User: The target is a globin from an Alphaproteobacteria bacterium: MTIMSVQGENILESLELVSEAQGDLTEPVYAILFDAHPELEPLFALDTDGGVRGSMLQYALECIMDYIGDRTLVTNFVSSSRYVHHGYGVPEHDFDDFFVAIKQCCQATLGARWTDAMDAEWQAMLKDLSNMKGI

The starting nanobody, numbered sequentially along its chain, is: QVQLVESGGGLVQPRGSLRLSCAASGFTSLIIGMSWYRQAPGKEREMVSTIRLRRGRTNYSDSVKGRFTISRDNAKNTVYLHMNSLKPEDTAVYYCNAKGFGGSPWGQGTQVTVSS

Predicted complex (target, then binder):
């Protein structure tokens, strides 16, 4: 629908709080992802130093930061990330699971500080991201 | 891969003023907030001020409220600490820190000395 319905203030608040608690989300996000989707872990067998995992997380976080900002690049960034994951053999729907894992990591990090408003905005953003077309 | 460079420290008389700068470079899009800390000899590093870059929300330690002001210049990826009414107890090495999702880098520190 319209992207103006998601203001991003609660997403930004959650990210500010998470950043105070965690400087690098790579390990906890991938732990959540692989716990929920163990079939994805073998796809990273050649990523022995974690570089691909770190790069994928960085791209996803930049997408989120663009989404809650001016949204000038997010559609192209999401499409490019889906295309690169096809080259590695990762199905496109599994990339959307990656954004879900990031949300779950933030929620787990904040615990009782995670609000209904944060949850609703994150859910709406994740829905928008899942609807962005691949090329 | 964010790098921080502080500048602006020096020797100043009591009740004087200084402006510190912290310039960020690299993947600055992942920075959520920036902070000033200080460490006096024999003491632990303590928070002085913070700023959240997108909304400009600021916070100050009680010891500097009303005397110090943190501000930002987003075009230059730079944060400033405007220090007024300086006291000898403000003597310390001042460090800049970035918070975000690319690590939590520190600058090299800049010395502020307020003469007794």
């Amino acid at each position: 629908m319209t992207i103006m319905s998601v203001q991003g203030e609660n997403i930004l608040e959650s990210l500010e709080l998470v950043s105070e608690a965690q400087g690098d989300l790579t390990e906890p996000v991938y732990a959540i992802l692989f716990d929920a989707h163990p079939e994805l872990e073998p796809l990273f067998a050649l990523d022995t130093d974690g570089g691909v995992r770190g790069s994928m997380l960085q791209y996803a976080l930049e997408c989120i930061m663009d989404y809650i900002g001016d949204r000038t690049l997010v559609t192209n960034f999401v499409s490019s990330s889906r295309y690169v994951h096809h080259g590695y053999g990762v199905p496109e729907h599994d990339f959307d699971d990656f954004f879900v894992a990031i949300k779950q990591c933030c929620q787990a990090t904040l615990g009782a500080r995670w609000t209904d408003a944060m949850d609703a905005e994150w859910q709406a953003m994740l829905k928008d991201l899942s609807n962005m077309k691949g090329i | 891969q964010v790098q921080l460079v502080e500048s602006g420290g020096g020797l100043v008389q009591p009740r004087g003023s200084l402006r510190l700068s912290c310039a960020a470079s690299g993947f600055t899009s992942l920075i959520i907030g920036m902070s000033w800390y200080r460490q006096a000899p024999g003491k632990e590093r303590e928070m002085v001020s913070t700023i959240r870059l997108r909304r400009g929300r600021t916070n100050y330690s009680d010891s500097v409220k009303g005397r110090f002001t943190i501000s930002r210049d987003n075009a230059k990826n730079t944060v400033y600490l405007h220090m007024n009414s300086l006291k000898p107890e403000d003597t310390a090495v001042y460090y800049c820190n970035a918070k975000g999702f690319g690590g939590s880098p520190w600058g090299q520190g800049t010395q502020v000395t307020v003469s007794s």

Every binding outcome here, like every structure, comes from prediction rather than measurement.

The first trial is G100S. Gly100, in the binder's CDR3, grazes target Ser19, Gln22 and Gly23. Which direction does binding move?

Advisor: Downward, the prediction says. No reliable bound arrangement emerges, so the reason is uncertain, but the loop may need glycine's small size or backbone freedom. The starting design remains the running best.

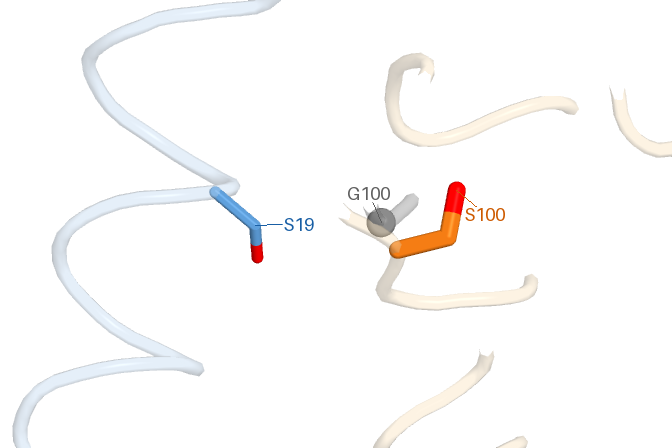
G100S beside target Ser19, with the old residue gray, the new one orange and target residues blue. Throughout, dashed lines are the polar contacts of just the one model drawn; only those that persist from model to model count as bonds in the text.

User: Where does G100A, at the same lightly touching position, land relative to the running best?

Advisor: Below it, as modelled, again without a dependable placement. Even a methyl group seems too much, which points to glycine itself as the requirement.

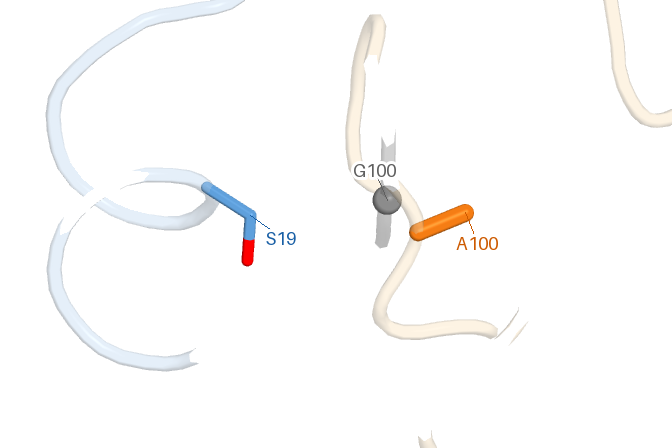
G100A beside target Ser19.

User: Leu30 in CDR1 rests against target Gln58, Leu61 and Glu62. Is L30E a gain or a loss?

Advisor: A predicted loss, with no convincing complex. Glutamate probably gives up nonpolar packing while bringing a negative charge near target Glu62.

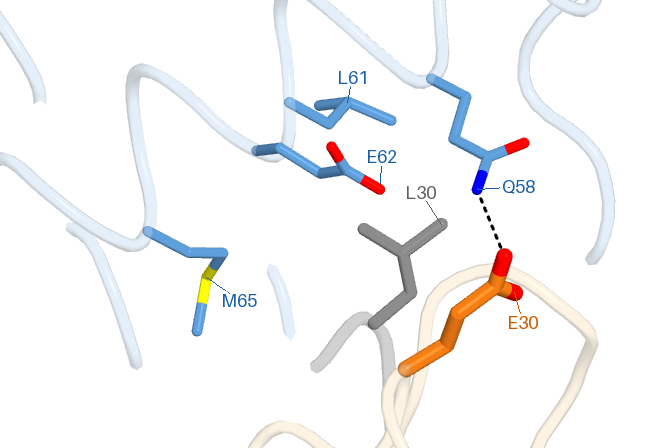
L30E with target Gln58, Leu61, Glu62 and Met65.

User: Gly103 in CDR3 makes a backbone-to-backbone hydrogen bond with target Gly23. Is G103Q a help, a hindrance or neither?

Advisor: A hindrance, by prediction. The binder's position becomes uncertain, perhaps because glutamine crowds the place where the backbones meet.

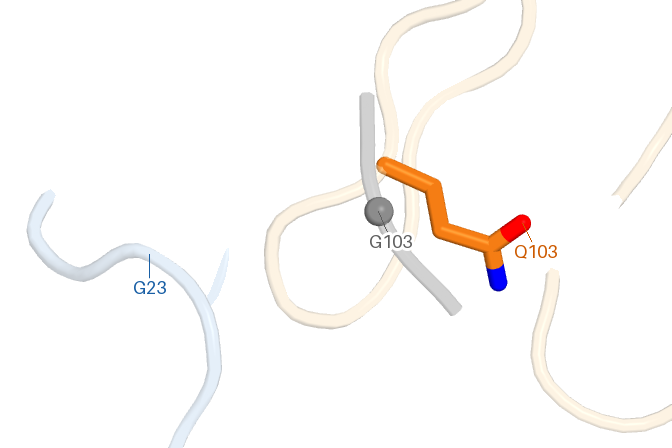
G103Q beside target Gly23.

User: Ile32 in CDR1 lies against target Glu16 and Met65. Does I32V lose affinity?

Advisor: No, predicted affinity is preserved, and the running best is unchanged. Valine keeps target Glu16 but no longer reaches Met65, and binder Leu30 loses its packing with target Gln58. The interface apparently tolerates a slightly shorter side chain.

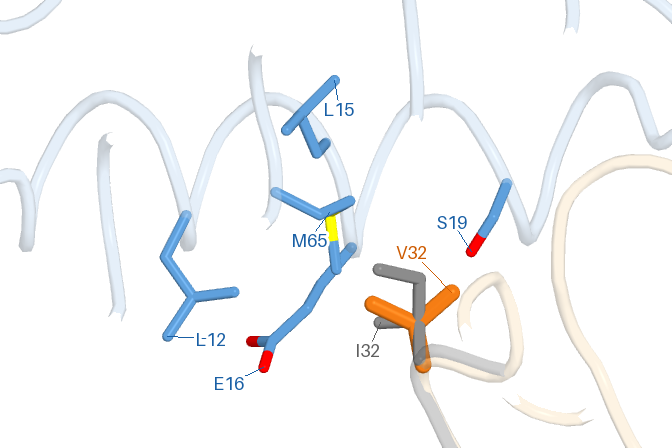
I32V with target Leu12, Leu15, Glu16, Ser19 and Met65.

User: Suppose L30N replaces the leucine that meets target Gln58, Leu61 and Glu62. Is the binder poorer?

Advisor: Yes, it is predicted to be poorer, and its placement is unreliable. Asparagine is neutral, so charge repulsion alone seems unable to explain this position's sensitivity.

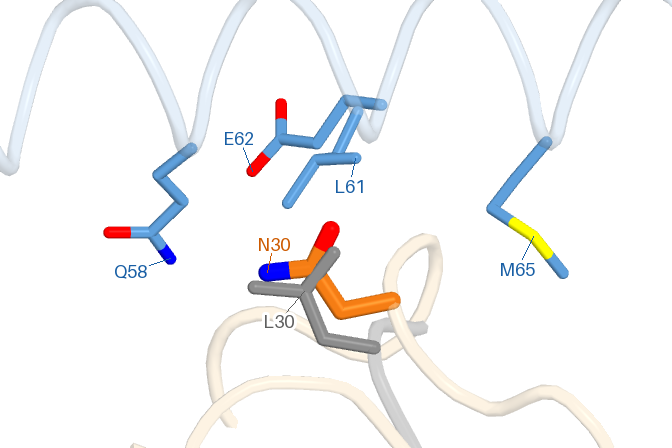
L30N with target Gln58, Leu61, Glu62 and Met65.

User: If the running best acquires L30Y, facing that same patch, which way does binding move?

Advisor: Downward, according to the model, which finds no trustworthy fit. Tyrosine offers plenty of nonpolar surface, but its large, flat ring may be a poor match for the space leucine fills.

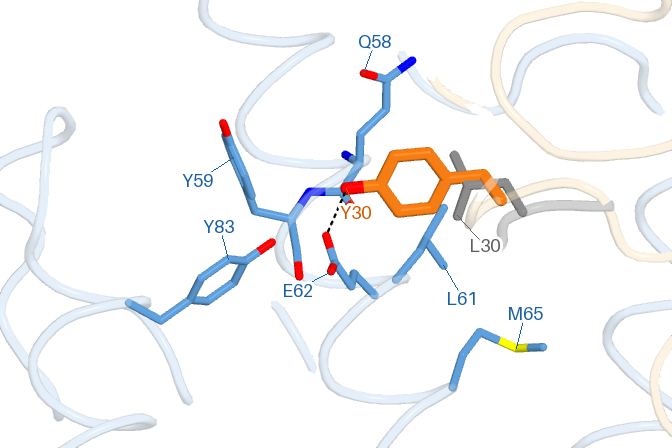
L30Y with target Gln58, Tyr59, Leu61, Glu62, Met65 and Tyr83.

User: And where does L30D, replacing the same leucine, land?

Advisor: Below the running best in the prediction, with no clear binding mode. Aspartate is short and negative, so it likely packs poorly against target Leu61 and repels Glu62. Leucine stays.

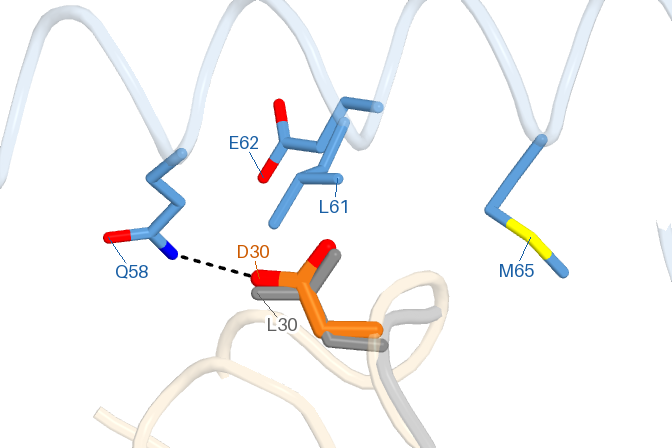
L30D with target Gln58, Leu61, Glu62 and Met65.

User: Phe27 in CDR1 only brushes target Gln58 and Glu62. Is F27Q a gain or a loss?

Advisor: Seemingly neither; it is a computed wash. Glutamine hydrogen-bonds to target Gln58 and lies against it, while binder Ile32 picks up target Leu15. The added contacts bring no evident benefit, and the substitution is not kept.

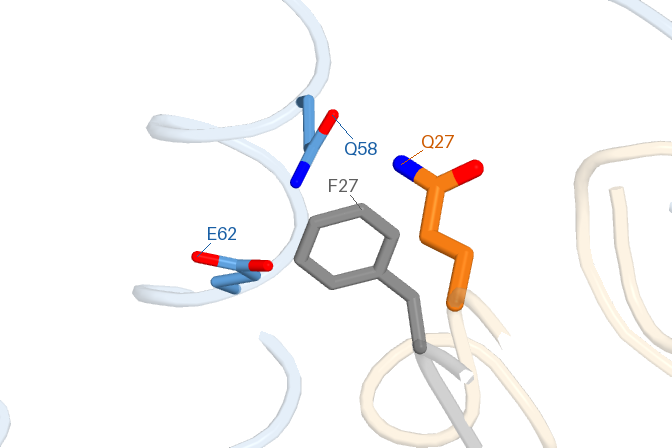
F27Q with target Gln58 and Glu62.

User: Ser29 in CDR1 has faint contact with target Glu62 and Met65. What is the verdict on S29Y?

Advisor: A predicted hindrance. The model cannot place the binder with confidence, possibly because the ring needs more room than this spot allows.

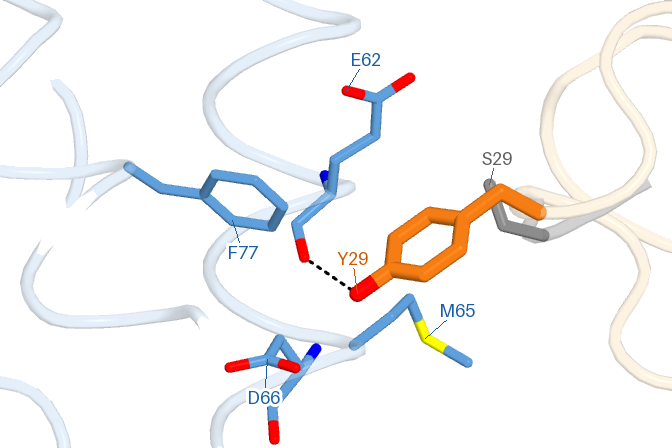
S29Y with target Glu62, Met65, Asp66 and Phe77.

User: G103L replaces the glycine whose backbone bonds to target Gly23. Does it lose affinity?

Advisor: Yes, affinity is expected to fall, and no well-defined complex appears. Nonpolar leucine fares like polar glutamine, suggesting a problem of size.

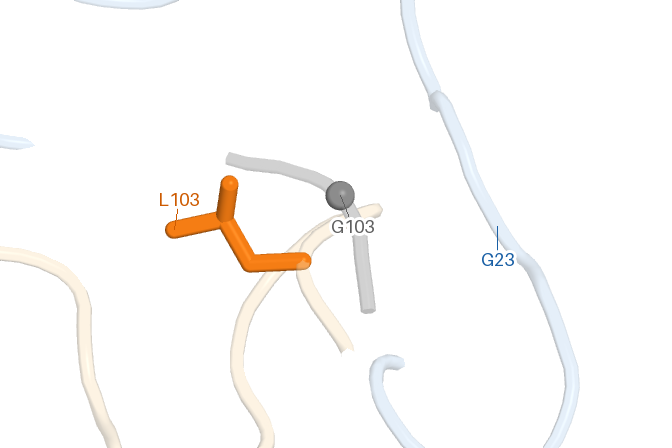
G103L beside target Gly23.

User: Suppose G103F is present at that backbone contact instead. Is the binder poorer?

Advisor: Yes, poorer as modelled, with its placement again in doubt. The ring plausibly holds the two backbones apart.

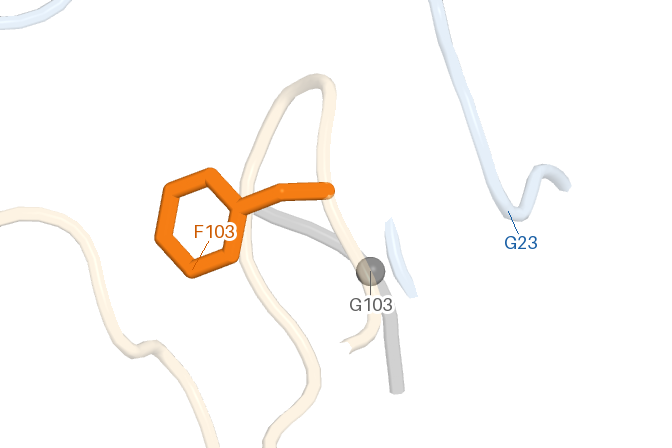
G103F beside target Gly23.

User: With G103A at the same contact, which direction does binding move?

Advisor: Probably nowhere; the prediction stays flat. Alanine makes no lasting target contact, but binder Gly102 takes over the backbone bond to target Gly23, and binder Ile32 gains target Leu15. The loop seems able to adjust around a methyl group, though not the larger side chains tried. The running best keeps Gly103.

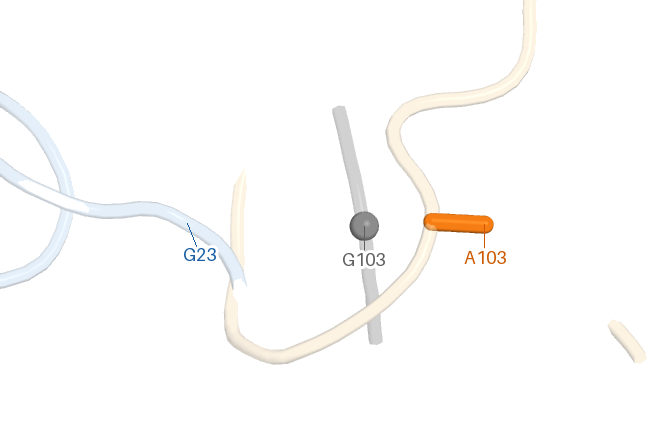
G103A beside target Gly23.

User: Phe101 in CDR3 nestles among target Leu15, Val18, Ser19, Leu25 and Leu61. Where does F101L land?

Advisor: Above the running best, by prediction, so it is carried forward. Leucine keeps target Leu15, Leu25 and Leu61, drops Val18 and Ser19, and adds Met65. Binder Ser29 also gains a hydrogen bond to target Glu62, and binder Ile32 reaches target Leu15. A smaller, branched side chain may fit this hydrophobic patch more comfortably, letting CDR1 settle alongside.

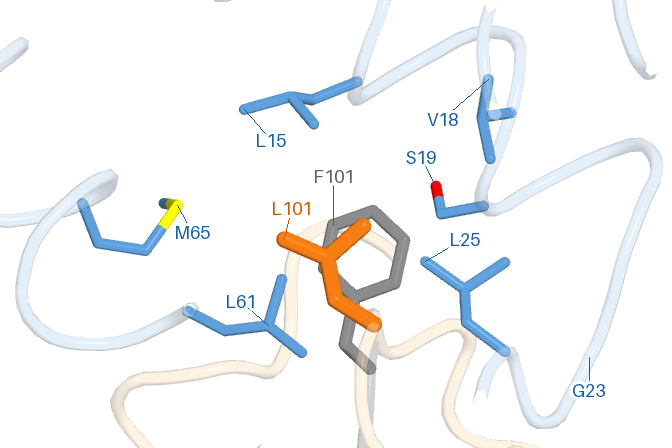
F101L with target Leu15, Val18, Ser19, Gly23, Leu25, Leu61 and Met65.

User: Next door, binder Gly102 hardly meets target Asp24 and Leu61. Is adding G102R a gain or a loss?

Advisor: A large predicted gain, and it joins the running best. Arginine hydrogen-bonds to target Thr26, Gln58 and the backbone of Gly54, and lies along Gly54, Leu57, Gln58 and Leu61. Binder Gly103 makes its backbone bond to target Gly23, while binder Phe27 loses contact with target Gln58. Arginine likely fills unused space, packing with its long stem and donating hydrogen bonds from its tip.

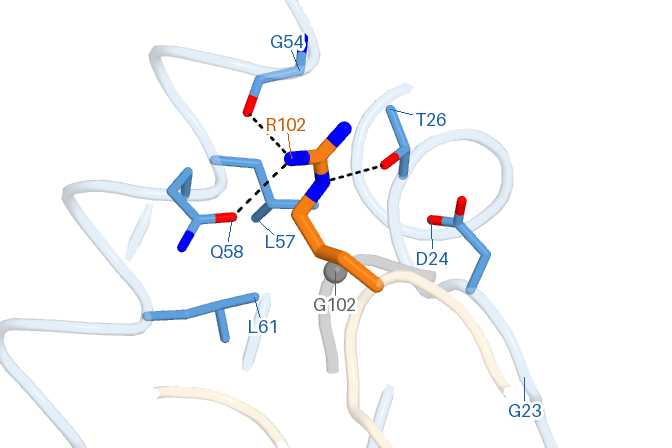
G102R with target Gly23, Asp24, Thr26, Gly54, Leu57, Gln58 and Leu61.

User: Ser104 in CDR3 skims target Ser19 and Gly23. Does S104Y help, hinder or neither?

Advisor: It hinders predicted binding and is dropped. Tyrosine finds no steady partner. Binder Arg102 gains packing and a salt bridge with target Asp24, and binder Leu30 reaches target Met65. However, Arg102 stops packing against target Gln58, and binder Gly103 loses its bond to target Gly23. The ring may disturb the loop without contributing anything itself.

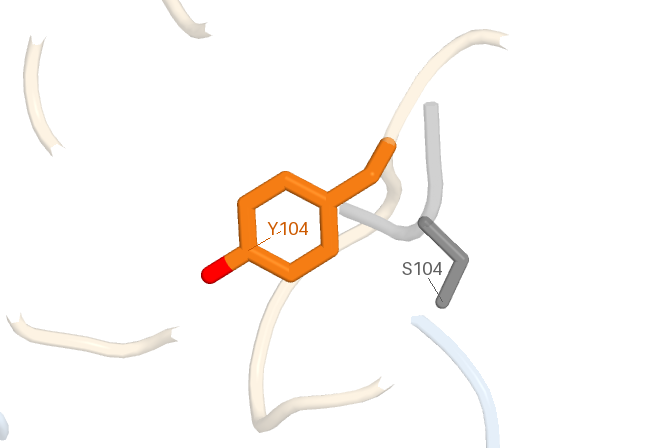
S104Y, with the old binder laid onto the new pose and no target residue close enough to draw.

User: Binder Ile32 now touches target Leu15, Glu16 and Met65. Does I32M lose affinity?

Advisor: No, it gains predicted affinity and becomes the running best. Methionine keeps those partners and adds target Ser19. Binder Arg102 forms a salt bridge with target Asp24, giving up its packing against Gln58. The longer, flexible side chain probably follows the helix surface better.

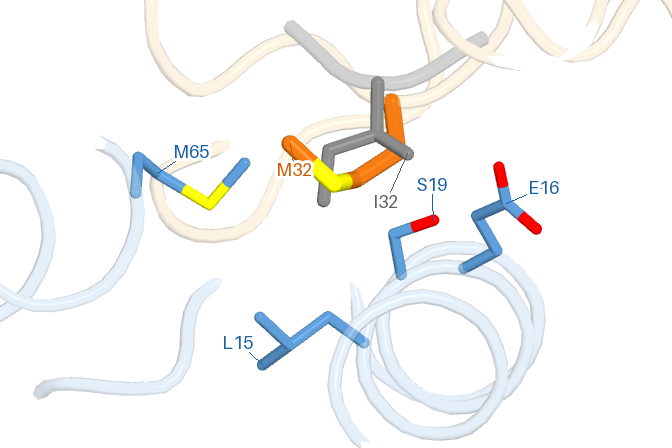
I32M with target Leu15, Glu16, Ser19 and Met65.

User: Which design is best overall, and what does this target want from a binder?

Advisor: The best carries I32M, F101L and G102R, and is predicted to bind far better than the start, with a confidently modelled interface: QVQLVESGGGLVQPRGSLRLSCAASGFTSLIMGMSWYRQAPGKEREMVSTIRLRRGRTNYSDSVKGRFTISRDNAKNTVYLHMNSLKPEDTAVYYCNAKGLRGSPWGQGTQVTVSS

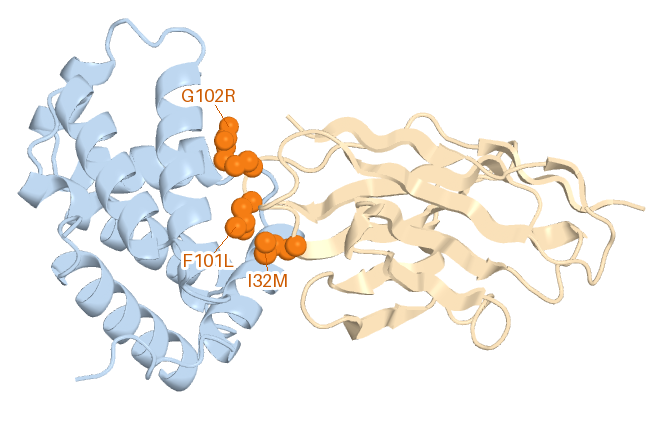
The whole final complex, with the target pale blue, the binder pale orange and the changed side chains as orange spheres.

The predictions favor nonpolar, nonaromatic side chains at binder Leu30, Met32 and Leu101, which together cover target Leu15, Leu25, Leu61 and Met65. They strongly favor arginine at binder position 102, reaching target Asp24, Thr26, Gly54 and Gln58.

Around this core, binder Ser29 hydrogen-bonds to target Glu62, and binder Lys99 rests on target Ser19. In CDR2, Arg52, Arg55 and Arg57 pair with the target's acidic Glu9, Glu13, Glu16 and Glu20, while binder Arg54 lies against target Leu12 and Met65, though no trial tests these arginines.

In the binder's CDR3, the predictions favor keeping glycine at 100 and glycine, or at most alanine, at 103. They disfavor acidic, polar or bulky aromatic replacements for binder Leu30, and tyrosine in place of binder Ser29 or Ser104.